# Building a minibinder against a CarD family transcriptional regulator

The target is a CarD family transcriptional regulator from a Myxococcales bacterium.

Target sequence: MVVTFEVGDKAYVPNHGVGIVKEIKSVDLGGQEYRMYVIKILDNGLTYSVPVDGVGANGIREVIPMSAVEKVYEVLRDKDTPADKQTWNRRYREYMNKIKTGDPLEVAAVLRELARLKAEKTLSFGERKMYDQAHSLIVQELAVAKDVDEQIIKDEIEAIFTT

Starting minibinder: MSKEELKKKLRKVKEGLVSFFQHNVISIEAMEEINNIVKKIKEELKKLGDTREVSEEDVAKALQALKDKGLTFEDIKEEYKELLKAIEKEE

A model of the two together, with the target as the first chain:
């Protein structure tokens, strides 16, 4: 079943976070018309165009339901997965691919691993940027899914990683 | 570069841009840039005798080729810039 959005709906946009559909419009590309969602990202106000027919294949999806939130927390709390011994360059590519998928469990796993690393050392610029991106994406989605302020989610995640 | 070779390369760039447009989240600026390039390519292909629209099969093949080679939007734009130089030299 193809997921469709209406104006005013919230959508998860991979790499960018939760946005709101502001408009559905036709765009002429080389003499052919394509239908597009115009989505404004709640966090930074930037606007993106998303093809109506590409939803799903490009990782755009509904915000997860409340029933799925606990599984995200389970991933964040997981202390049994062994530390990844790969080089940073290989891990960086792996983590970027996981964030690009838009799968909340994959993004949560990336955030967890970077939080473990942050506890052991000062993160490099690249590591910190990726940590902040994964953190922001999870905070945005959980806040919308649970219908609470982002600060509440930030505090919960902080508590998870400091215990 | 021959007329036939130029036509083939312009066609591939057009198909790649349409595929990228249909399968990615793009900024408003990038969307406008893609639209401008596709319009220019359409005009050049018409001069070369190719008025064929981009089919769903063309898009699917282009999408797979982009994935196989790991090509980005910037890579496609660079190819277009090289083709544009060839077009300008012939004028």
């Amino acid at each position: 079943m193809v997921v469709t959005f209406e104006v005013g709906d919230k959508a998860y946009v991979p790499n960018h976070g939760v946005g709101i559909v502001k408009e559905i419009k036709s765009v002429d590309l080389g003499g052919q018309e394509y239908r597009m969602y115009v989505i404004k990202i709640l966090d930074n106000g930037l606007t993106y165009s998303v093809p109506v027919d590409g939803v799903g294949a490009n990782g755009i999806r509904e915000v997860i339901p409340m029933s799925a939130v606990e599984k995200v927390y389970e991933v964040l709390r997981d202390k049994d997965t062994p530390a990844d011994k790969q080089t940073w360059n290989r891990r960086y590519r792996e983590y970027m691919n996981k964030i690009k998928t838009g799968d909340p469990l994959e993004v949560a796993a990336v955030l967890r691993e970077l939080a473990r690393l942050k506890a052991e050392k000062t993160l490099s610029f690249g590591e910190r940027k990726m940590y902040d991106q994964a953190h922001s994406l999870i905070v945005q989605e959980l806040a919308v899914a649970k219908d609470v302020d982002e600060q509440i989610i930030k505090d919960e995640i902080e508590a998870i990683f400091t215990t | 570069m021959s007329k036939e070779e130029l036509k083939k390369k312009l066609r591939k760039v057009k198909e790649g841009l349409v595929s990228f447009f249909q399968h990615n989240v793009i900024s408003i600026e990038a969307m406008e840039e893609i639209n401008n390039i596709v319009k220019k390519i359409k005009e050049e292909l018409k001069k070369l005798g190719d008025t064929r629209e981009v089919s769903e099969e063309d898009v699917a093949k282009a999408l797979q080729a982009l994935k196989d080679k790991g090509l980005t939007f910037e890579d496609i734009k660079e190819e277009y810039k090289e083709l544009l130089k060839a077009i300008e030299k012939e004028e």

Every structure and every verdict on binding below comes from computation, the verdicts from a predicted interface score; nothing here has been measured in a laboratory.

## 1. H23->Y and V25->W

This candidate makes two swaps in the starting design, which serves as the first template: H23->Y and V25->W. Together they are predicted to be harmful. H23 sits near the end of the binder's helix 1 and only grazes the target's P51 and N58. V25, in the loop that follows, lies against the target's V13, Y48, V50 and I60. With both swaps in place the model no longer settles on a trustworthy placement, so new contacts can't be read. A likely reason is size: tryptophan is far bulkier than the valine it replaces in a nonpolar patch. The template stays as it is.

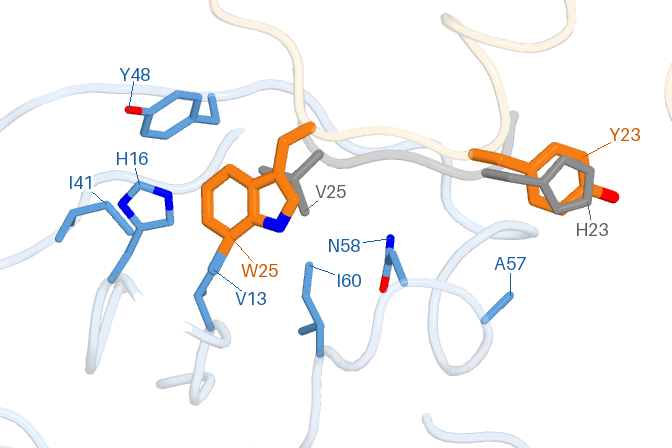
Close-up of V25->W and H23->Y, with the old side chains gray, the new ones orange and target residues including V13, Y48, N58 and I60 blue. Dashes in these pictures mark polar contacts in a single prediction; some don't hold up in repeat predictions, and the text doesn't count them.

## 2. Q22->Y and I26->F

The next candidate carries Q22->Y on helix 1 and I26->F in the loop after it. Predicted binding is reduced, and the template is kept. In the template, Q22 rests on the target's Y34, while I26 touches S49 and pairs with it through a hydrogen bond between the two backbones. Neither contact can be confirmed in the candidate, whose modelled placement is unreliable. Both new side chains are large and aromatic, and the added bulk may be hard to fit, though the pair doesn't show which swap matters more.

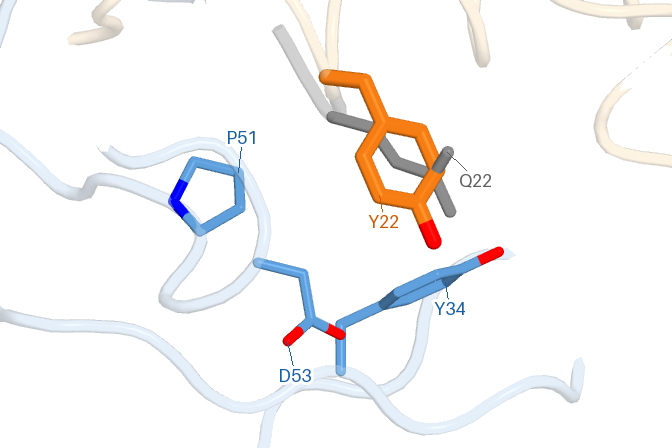
Close-up of Q22->Y, with the target's Y34, P51 and D53.

## 3. S27->P and E53->P

Two prolines go into two different binder loops here, S27->P and E53->P. The pair is predicted to be helpful, and both swaps enter the template. S27 lies against the target's Y48, and P27 keeps that contact. E53 lies against the target's Q32, whereas P53 makes only slight contact with G30 and G31. Nearby, the backbone of V54 gains a hydrogen bond with the backbone of G30, K14 now rests on G30, and M31 reaches M36. One plausible factor is polarity, since proline offers Y48's ring a less polar surface than serine does. The two swaps arrive together, so neither can claim the gain.

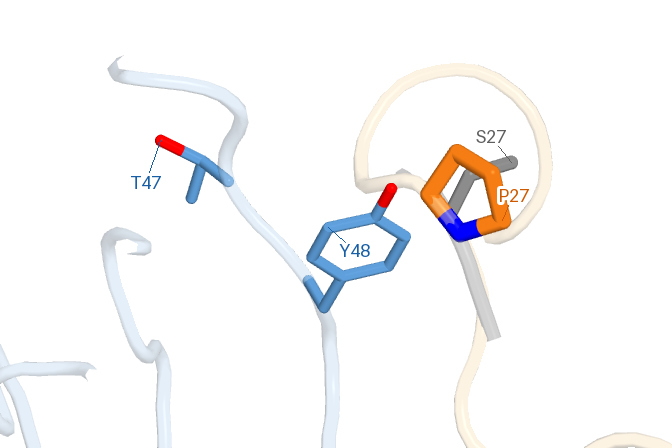
Close-up of S27->P, with the target's T47 and Y48.

## 4. P27->H and I28->M

This candidate pairs P27->H, in the first loop, with I28->M, at the start of helix 2. Computed binding goes down, and the template holds. Locally little is lost: H27 still lies against the target's Y48, and M28 keeps both its backbone hydrogen bond with T47 and its packing there, even adding S49. The differences lie elsewhere. K14 leaves G30, M31 leaves M36, and V54's backbone trades its hydrogen bond with G30 for one to Q32. Those shifts may contribute, but the contacts at the swapped positions don't explain the drop.

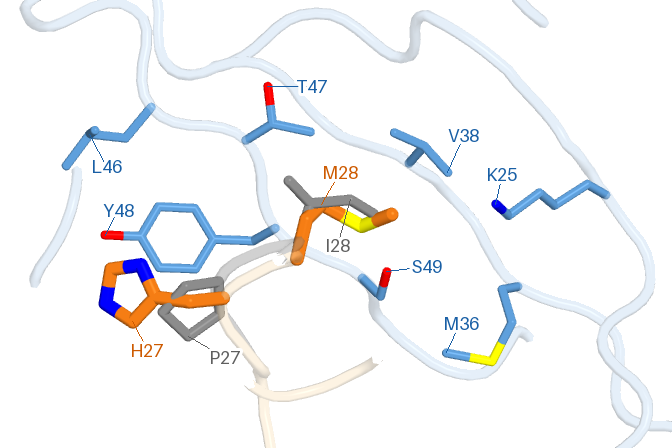
Close-up of I28->M and P27->H, with target residues including M36, T47, Y48 and S49.

## 5. N24->T and V59->T

Here the swaps are N24->T, in the loop after helix 1, and V59->T, on helix 3. Predicted binding is essentially unchanged, so the template is not replaced. N24 brushes the target's S49 and P51; T24 does the same and also grazes N58. Position 59 has no lasting contact with the target before or after. The quiet result is reasonable, because threonine is close to asparagine in size and also polar. Some contacts rearrange further away, with K14 leaving G30 and V25 reaching N58, without a visible net effect.

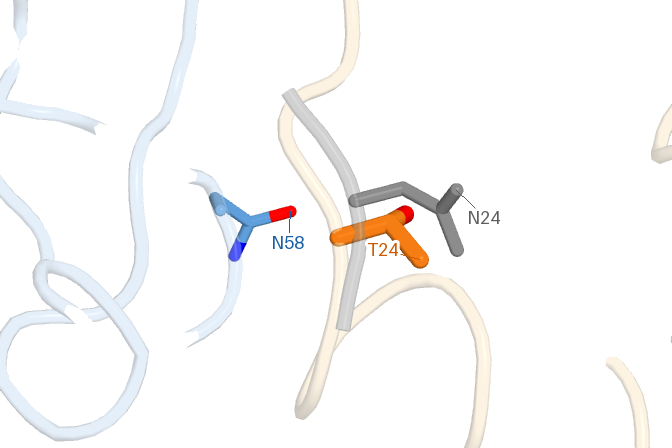
Close-up of N24->T, with the target's N58.

## 6. K14->H and I26->V

K14->H on helix 1 is combined with I26->V in the first loop, and the combination is predicted to be damaging. The template carries on without it. K14 rests on the target's G30, and H14 loses that contact, perhaps because histidine is shorter than lysine. At position 26 the backbone hydrogen bond with S49 survives, as it can when only the side chain is trimmed. V18 also leaves Y34, M31 leaves M36, and V54 loses its backbone bond with G30. How much each swap contributes is unresolved.

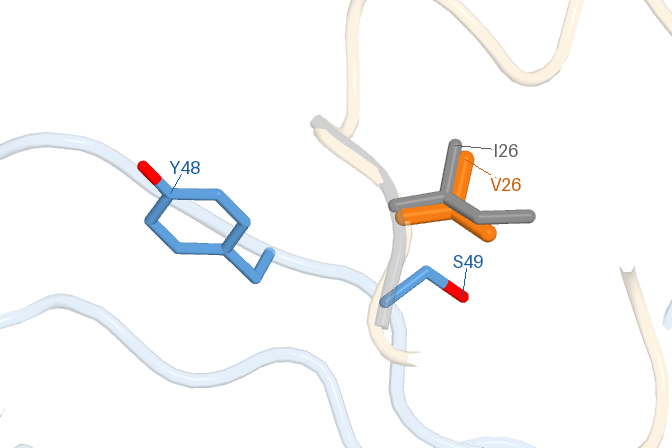
Close-up of I26->V, with the target's Y48 and S49.

## 7. I26->R and P53->A

With I26->R in the first loop and P53->A in the second, predicted binding is sharply reduced. The template remains in place. I26 holds S49 through the backbone pairing, and P53 lightly touches the target's G30 and G31. In the candidate neither contact can be located with any confidence. Arginine brings a positive charge and a longer side chain where a nonpolar one had been, which may be poorly accommodated. P53->A could also contribute.

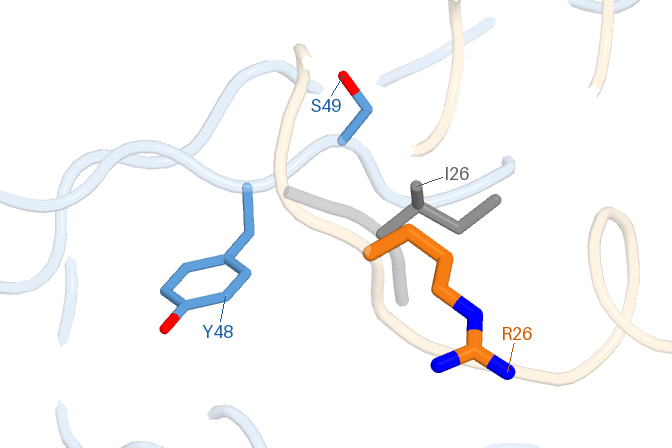
Close-up of I26->R, with the target's Y48 and S49.

## 8. K14->Y and E56->R

The swaps are K14->Y on helix 1 and E56->R on helix 3, and computed binding falls. Neither is carried forward. At first sight Y14 does well: it still rests on the target's G30, and its side chain adds a hydrogen bond to that residue's backbone. Position 56 has no steady contact with the target in either version. Yet V18 loses Y34, and V54 loses its backbone bond with G30. Those losses may outweigh the local gain, but the contacts don't settle why this candidate does worse.

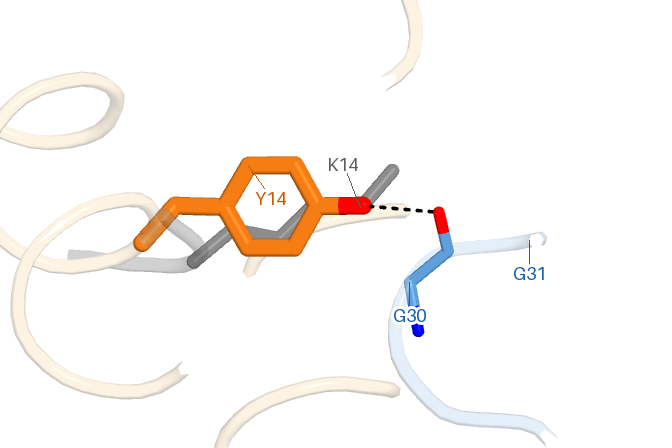
Close-up of K14->Y, with the target's G30 and G31.

## 9. I26->E and P53->A

This candidate places glutamate in the first loop, I26->E, and alanine in the second, P53->A. It is predicted to be harmful, and the template stands. E26 keeps the backbone hydrogen bond with the target's S49, so that bond alone doesn't secure a good result. A53 loses the light touch on G30 and G31, while V54 and V18 give up G30 and Y34 respectively. Putting a negative charge in place of a nonpolar side chain is a plausible part of the cost, though P53->A is present too.

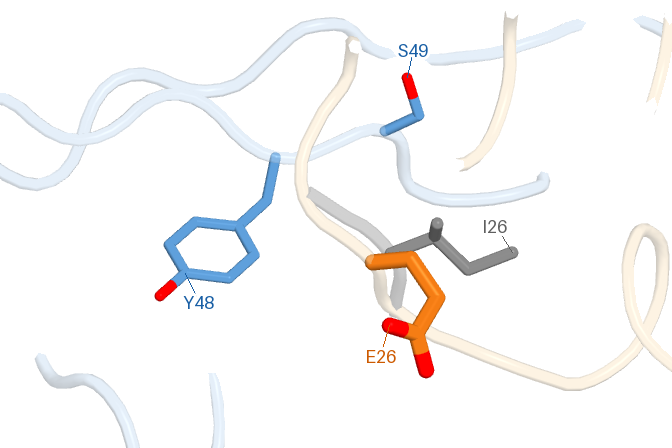
Close-up of I26->E, with the target's Y48 and S49.

## 10. H23->Y and V54->A

H23->Y, near the end of helix 1, joins V54->A, in the second loop. Predicted binding is reduced, and the template is retained. In the template H23 has no steady partner on the target; Y23 merely brushes N58. V54 holds G30 backbone to backbone, but A54 loses that bond and only grazes Q32. K14 and V18 also let go of G30 and Y34. Alanine's smaller side chain may hold this loop less well against the target, although the tyrosine's share is unknown.

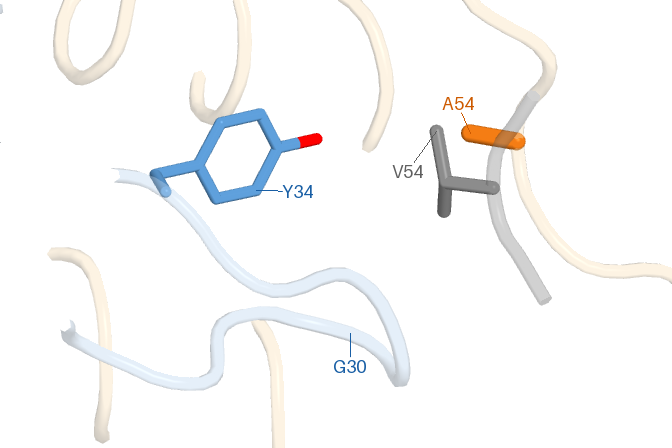
Close-up of V54->A, with the target's G30 and Y34.

## 11. I26->L and V59->F

I26->L in the first loop is paired with V59->F on helix 3, and the pair is predicted to be damaging. The template does not change. L26 preserves the backbone hydrogen bond with the target's S49. F59 grazes Q32 and Y34, where V59 had no steady contact. Meanwhile V54 loses its bond with G30 and K14 its packing there, though K42 picks up G30. The larger aromatic ring at 59 may disturb the nearby contacts, but this candidate can't separate it from I26->L.

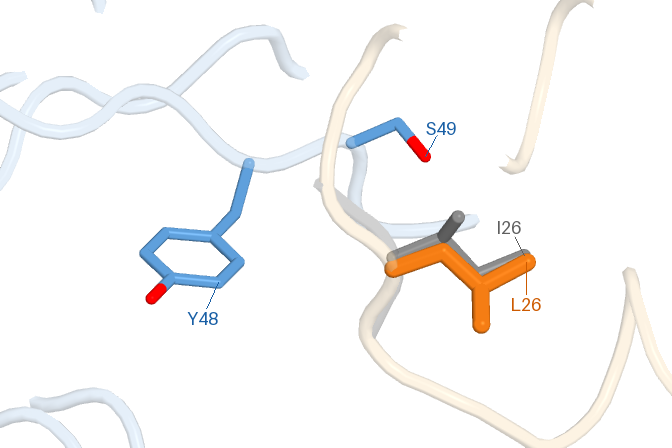
Close-up of I26->L, with the target's Y48 and S49.

## 12. N24->M and P27->W

Both swaps fall in the loop after helix 1: N24->M and P27->W. They are predicted to be strongly harmful, and the template is left alone. N24 makes only glancing contact with the target's S49 and P51, while P27 lies against Y48. Once both are replaced, the modelled interface can't be trusted and no new contact can be assigned. Both incoming side chains are larger than those they replace, which may be too much for this short loop beside the target.

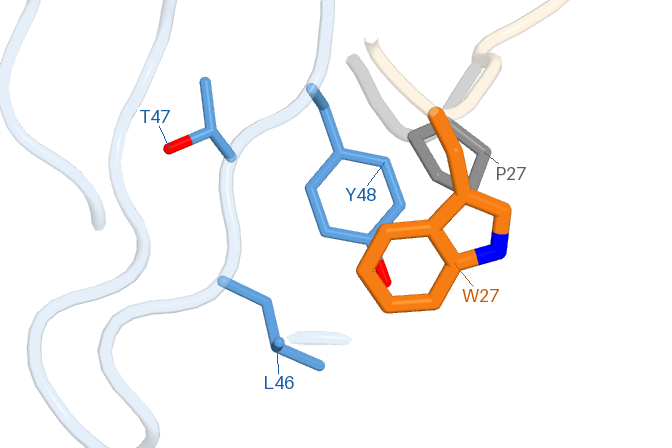
Close-up of P27->W, with the target's L46, T47 and Y48.

## 13. Q22->L and N35->V

Q22->L on helix 1 and N35->V on helix 2 each replace a polar side chain with a nonpolar one. Predicted binding is improved, and both join the template. L22 stays against the target's Y34. V35 touches V27, D28 and L29 lightly, where N35 had packed on L29 alone. I28 gains V38, while V18 leaves Y34 and M31 leaves M36. The gain therefore isn't a simple matter of more contact; less polar surfaces facing Y34 and L29 may suit them better. Credit belongs to the pair.

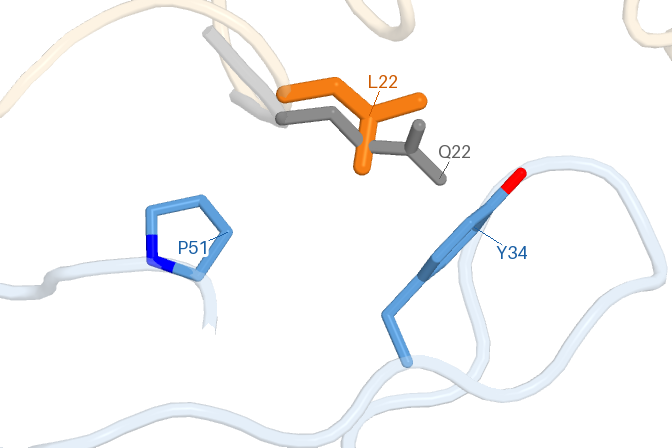
Close-up of Q22->L, with the target's Y34 and P51.

## 14. V25->P and I26->L

Neighbors in the first loop change together here, V25->P and I26->L, and the pair is predicted to be tolerated, with no real shift in binding. The template keeps its own residues. V25 lies against the target's Y48, V50, N58 and I60; P25 covers V13 and V50 instead. L26 keeps the backbone bond with S49. Both replacements remain nonpolar and modest in size, which may be why the changed contacts carry no clear penalty.

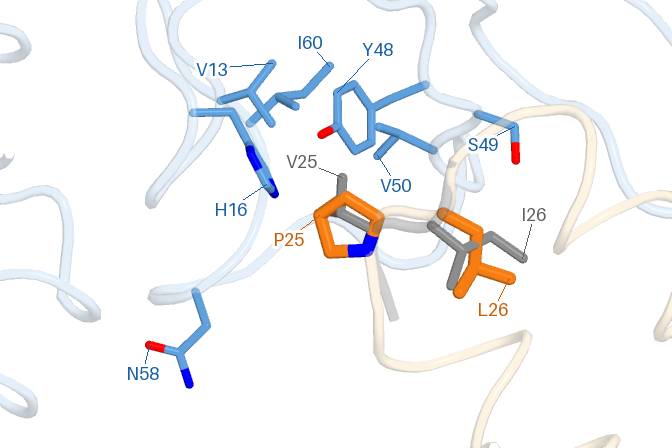
Close-up of V25->P and I26->L, with target residues including V13, Y48, S49 and V50.

## 15. N24->G and V25->I

This candidate swaps N24->G and V25->I, again in the loop after helix 1. The change is predicted to be harmless, and the template goes on as before. G24 brushes the target's S49, V50 and P51, much as N24 does. I25 keeps Y48, V50 and I60, gives up N58 and adds V13 and P14. Isoleucine is only slightly larger than valine and equally nonpolar, in keeping with a flat result. The wider contact brings no predicted benefit.

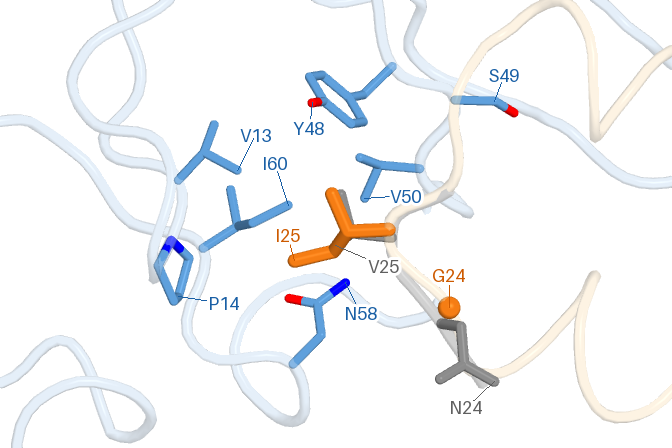
Close-up of V25->I and N24->G, with target residues including V13, P14, Y48 and I60.

## 16. I26->L and M31->F

I26->L in the first loop comes with M31->F on helix 2. The two together are predicted to be advantageous, and both are taken into the template. L26 keeps its backbone bond with the target's S49. M31 packs on S49 alone, whereas F31 reaches V27 and M36 as well. Around them, V18 regains Y34, F21 adds P51 and I34 adds L29. The larger aromatic side chain probably covers more of this nonpolar surface, but the pair leaves the exact share of each swap open.

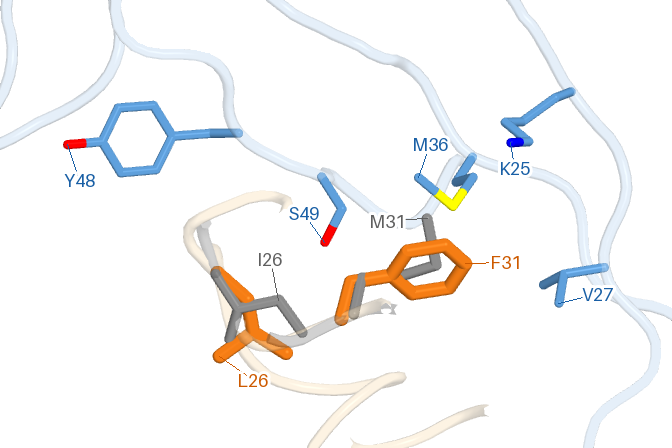
Close-up of M31->F and I26->L, with target residues including V27, M36, Y48 and S49.

## 17. K14->R and P27->K

K14->R on helix 1 and P27->K in the first loop leave predicted binding about where it was. The template is not updated. R14 only grazes the target's G30, where K14 packs more firmly, and K27 still lies against Y48. V35 gains L29 as I34 loses it. Arginine preserves lysine's positive charge, and lysine's long carbon chain can still cover part of Y48, so a neutral outcome is unsurprising.

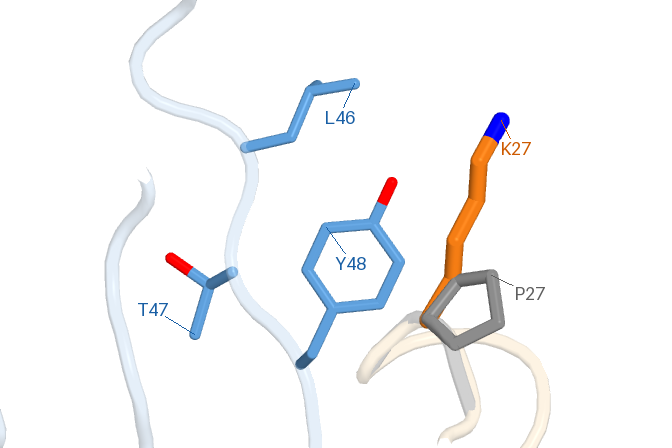
Close-up of P27->K, with the target's L46, T47 and Y48.

## 18. L22->Y and L26->R

With L22->Y on helix 1 and L26->R in the first loop, computed binding drops heavily, and the template is retained. Y22 still rests on the target's Y34. R26, however, gives up the backbone bond with S49; its side chain instead bonds to the backbone of A57 and packs on N58. The whole binder shifts on the target, and V25 loses Y48, V50 and N58. Replacing a nonpolar side chain with a long, charged one may favor this other placement, though L22->Y may also play a part.

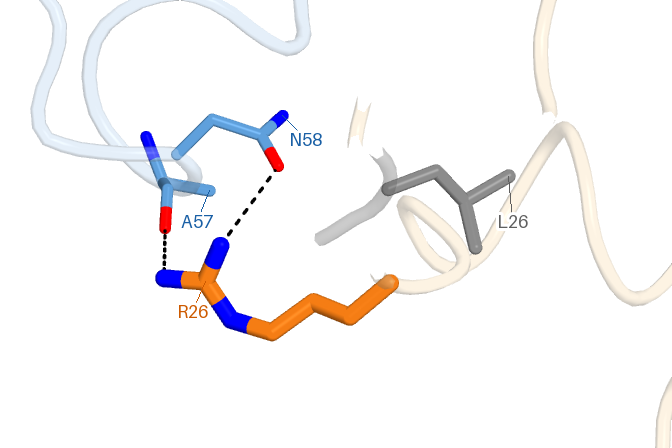
Close-up of L26->R, with the old binder laid onto the new pose and the target's A57 and N58 shown.

## The design that comes out ahead

The overall best is the template from candidate 16, carrying S27->P, E53->P, Q22->L, N35->V, I26->L and M31->F. Its predicted binding is far better than the starting design's, and its modelled interface is confident.

Final minibinder: MSKEELKKKLRKVKEGLVSFFLHNVLPIEAFEEIVNIVKKIKEELKKLGDTRPVSEEDVAKALQALKDKGLTFEDIKEEYKELLKAIEKEE

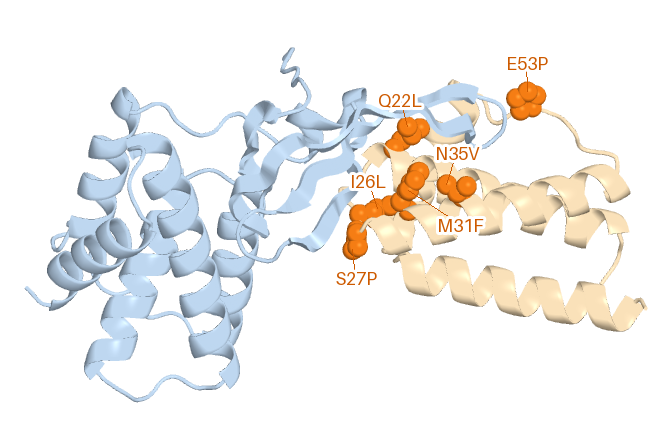
The whole final complex, with the target pale blue, the binder pale orange and the side chains that differ from the start shown as orange spheres.

## What this target wants from a binder

The predictions favor a nonpolar core. Binder F21 covers the target's V27, L29, Y34, M36 and P51, with V18, L22, F31, I34 and V38 around it. Leucine at 22 and phenylalanine at 31 both appear in improved pairs, while tyrosine at 22 appears only in weakened ones.

In the first loop, position 25 wants a modest nonpolar side chain: valine, isoleucine and proline all look acceptable, but the candidate with tryptophan does worse. Position 26 favors leucine or isoleucine with its backbone bonded to S49. Arginine and glutamate there coincide with losses, as do valine and phenylalanine, always alongside another swap. Even leucine's result depends on its partner. Position 27 needs to cover Y48; proline and lysine are compatible with that, while histidine and tryptophan come with weaker predictions. Position 24 tolerates small changes, but methionine appears in a strongly weakened pair.

At the edge near G30, a long, positively charged side chain at 14 looks safest, and valine at 54 supplies backbone bonds to G30 and Q32. Proline at 53 fares better than alanine in the combinations tried. The predictions advise against bulk or charge in the tight first loop, and against judging a swap by its own contacts alone, since several candidates keep them and still lose predicted binding.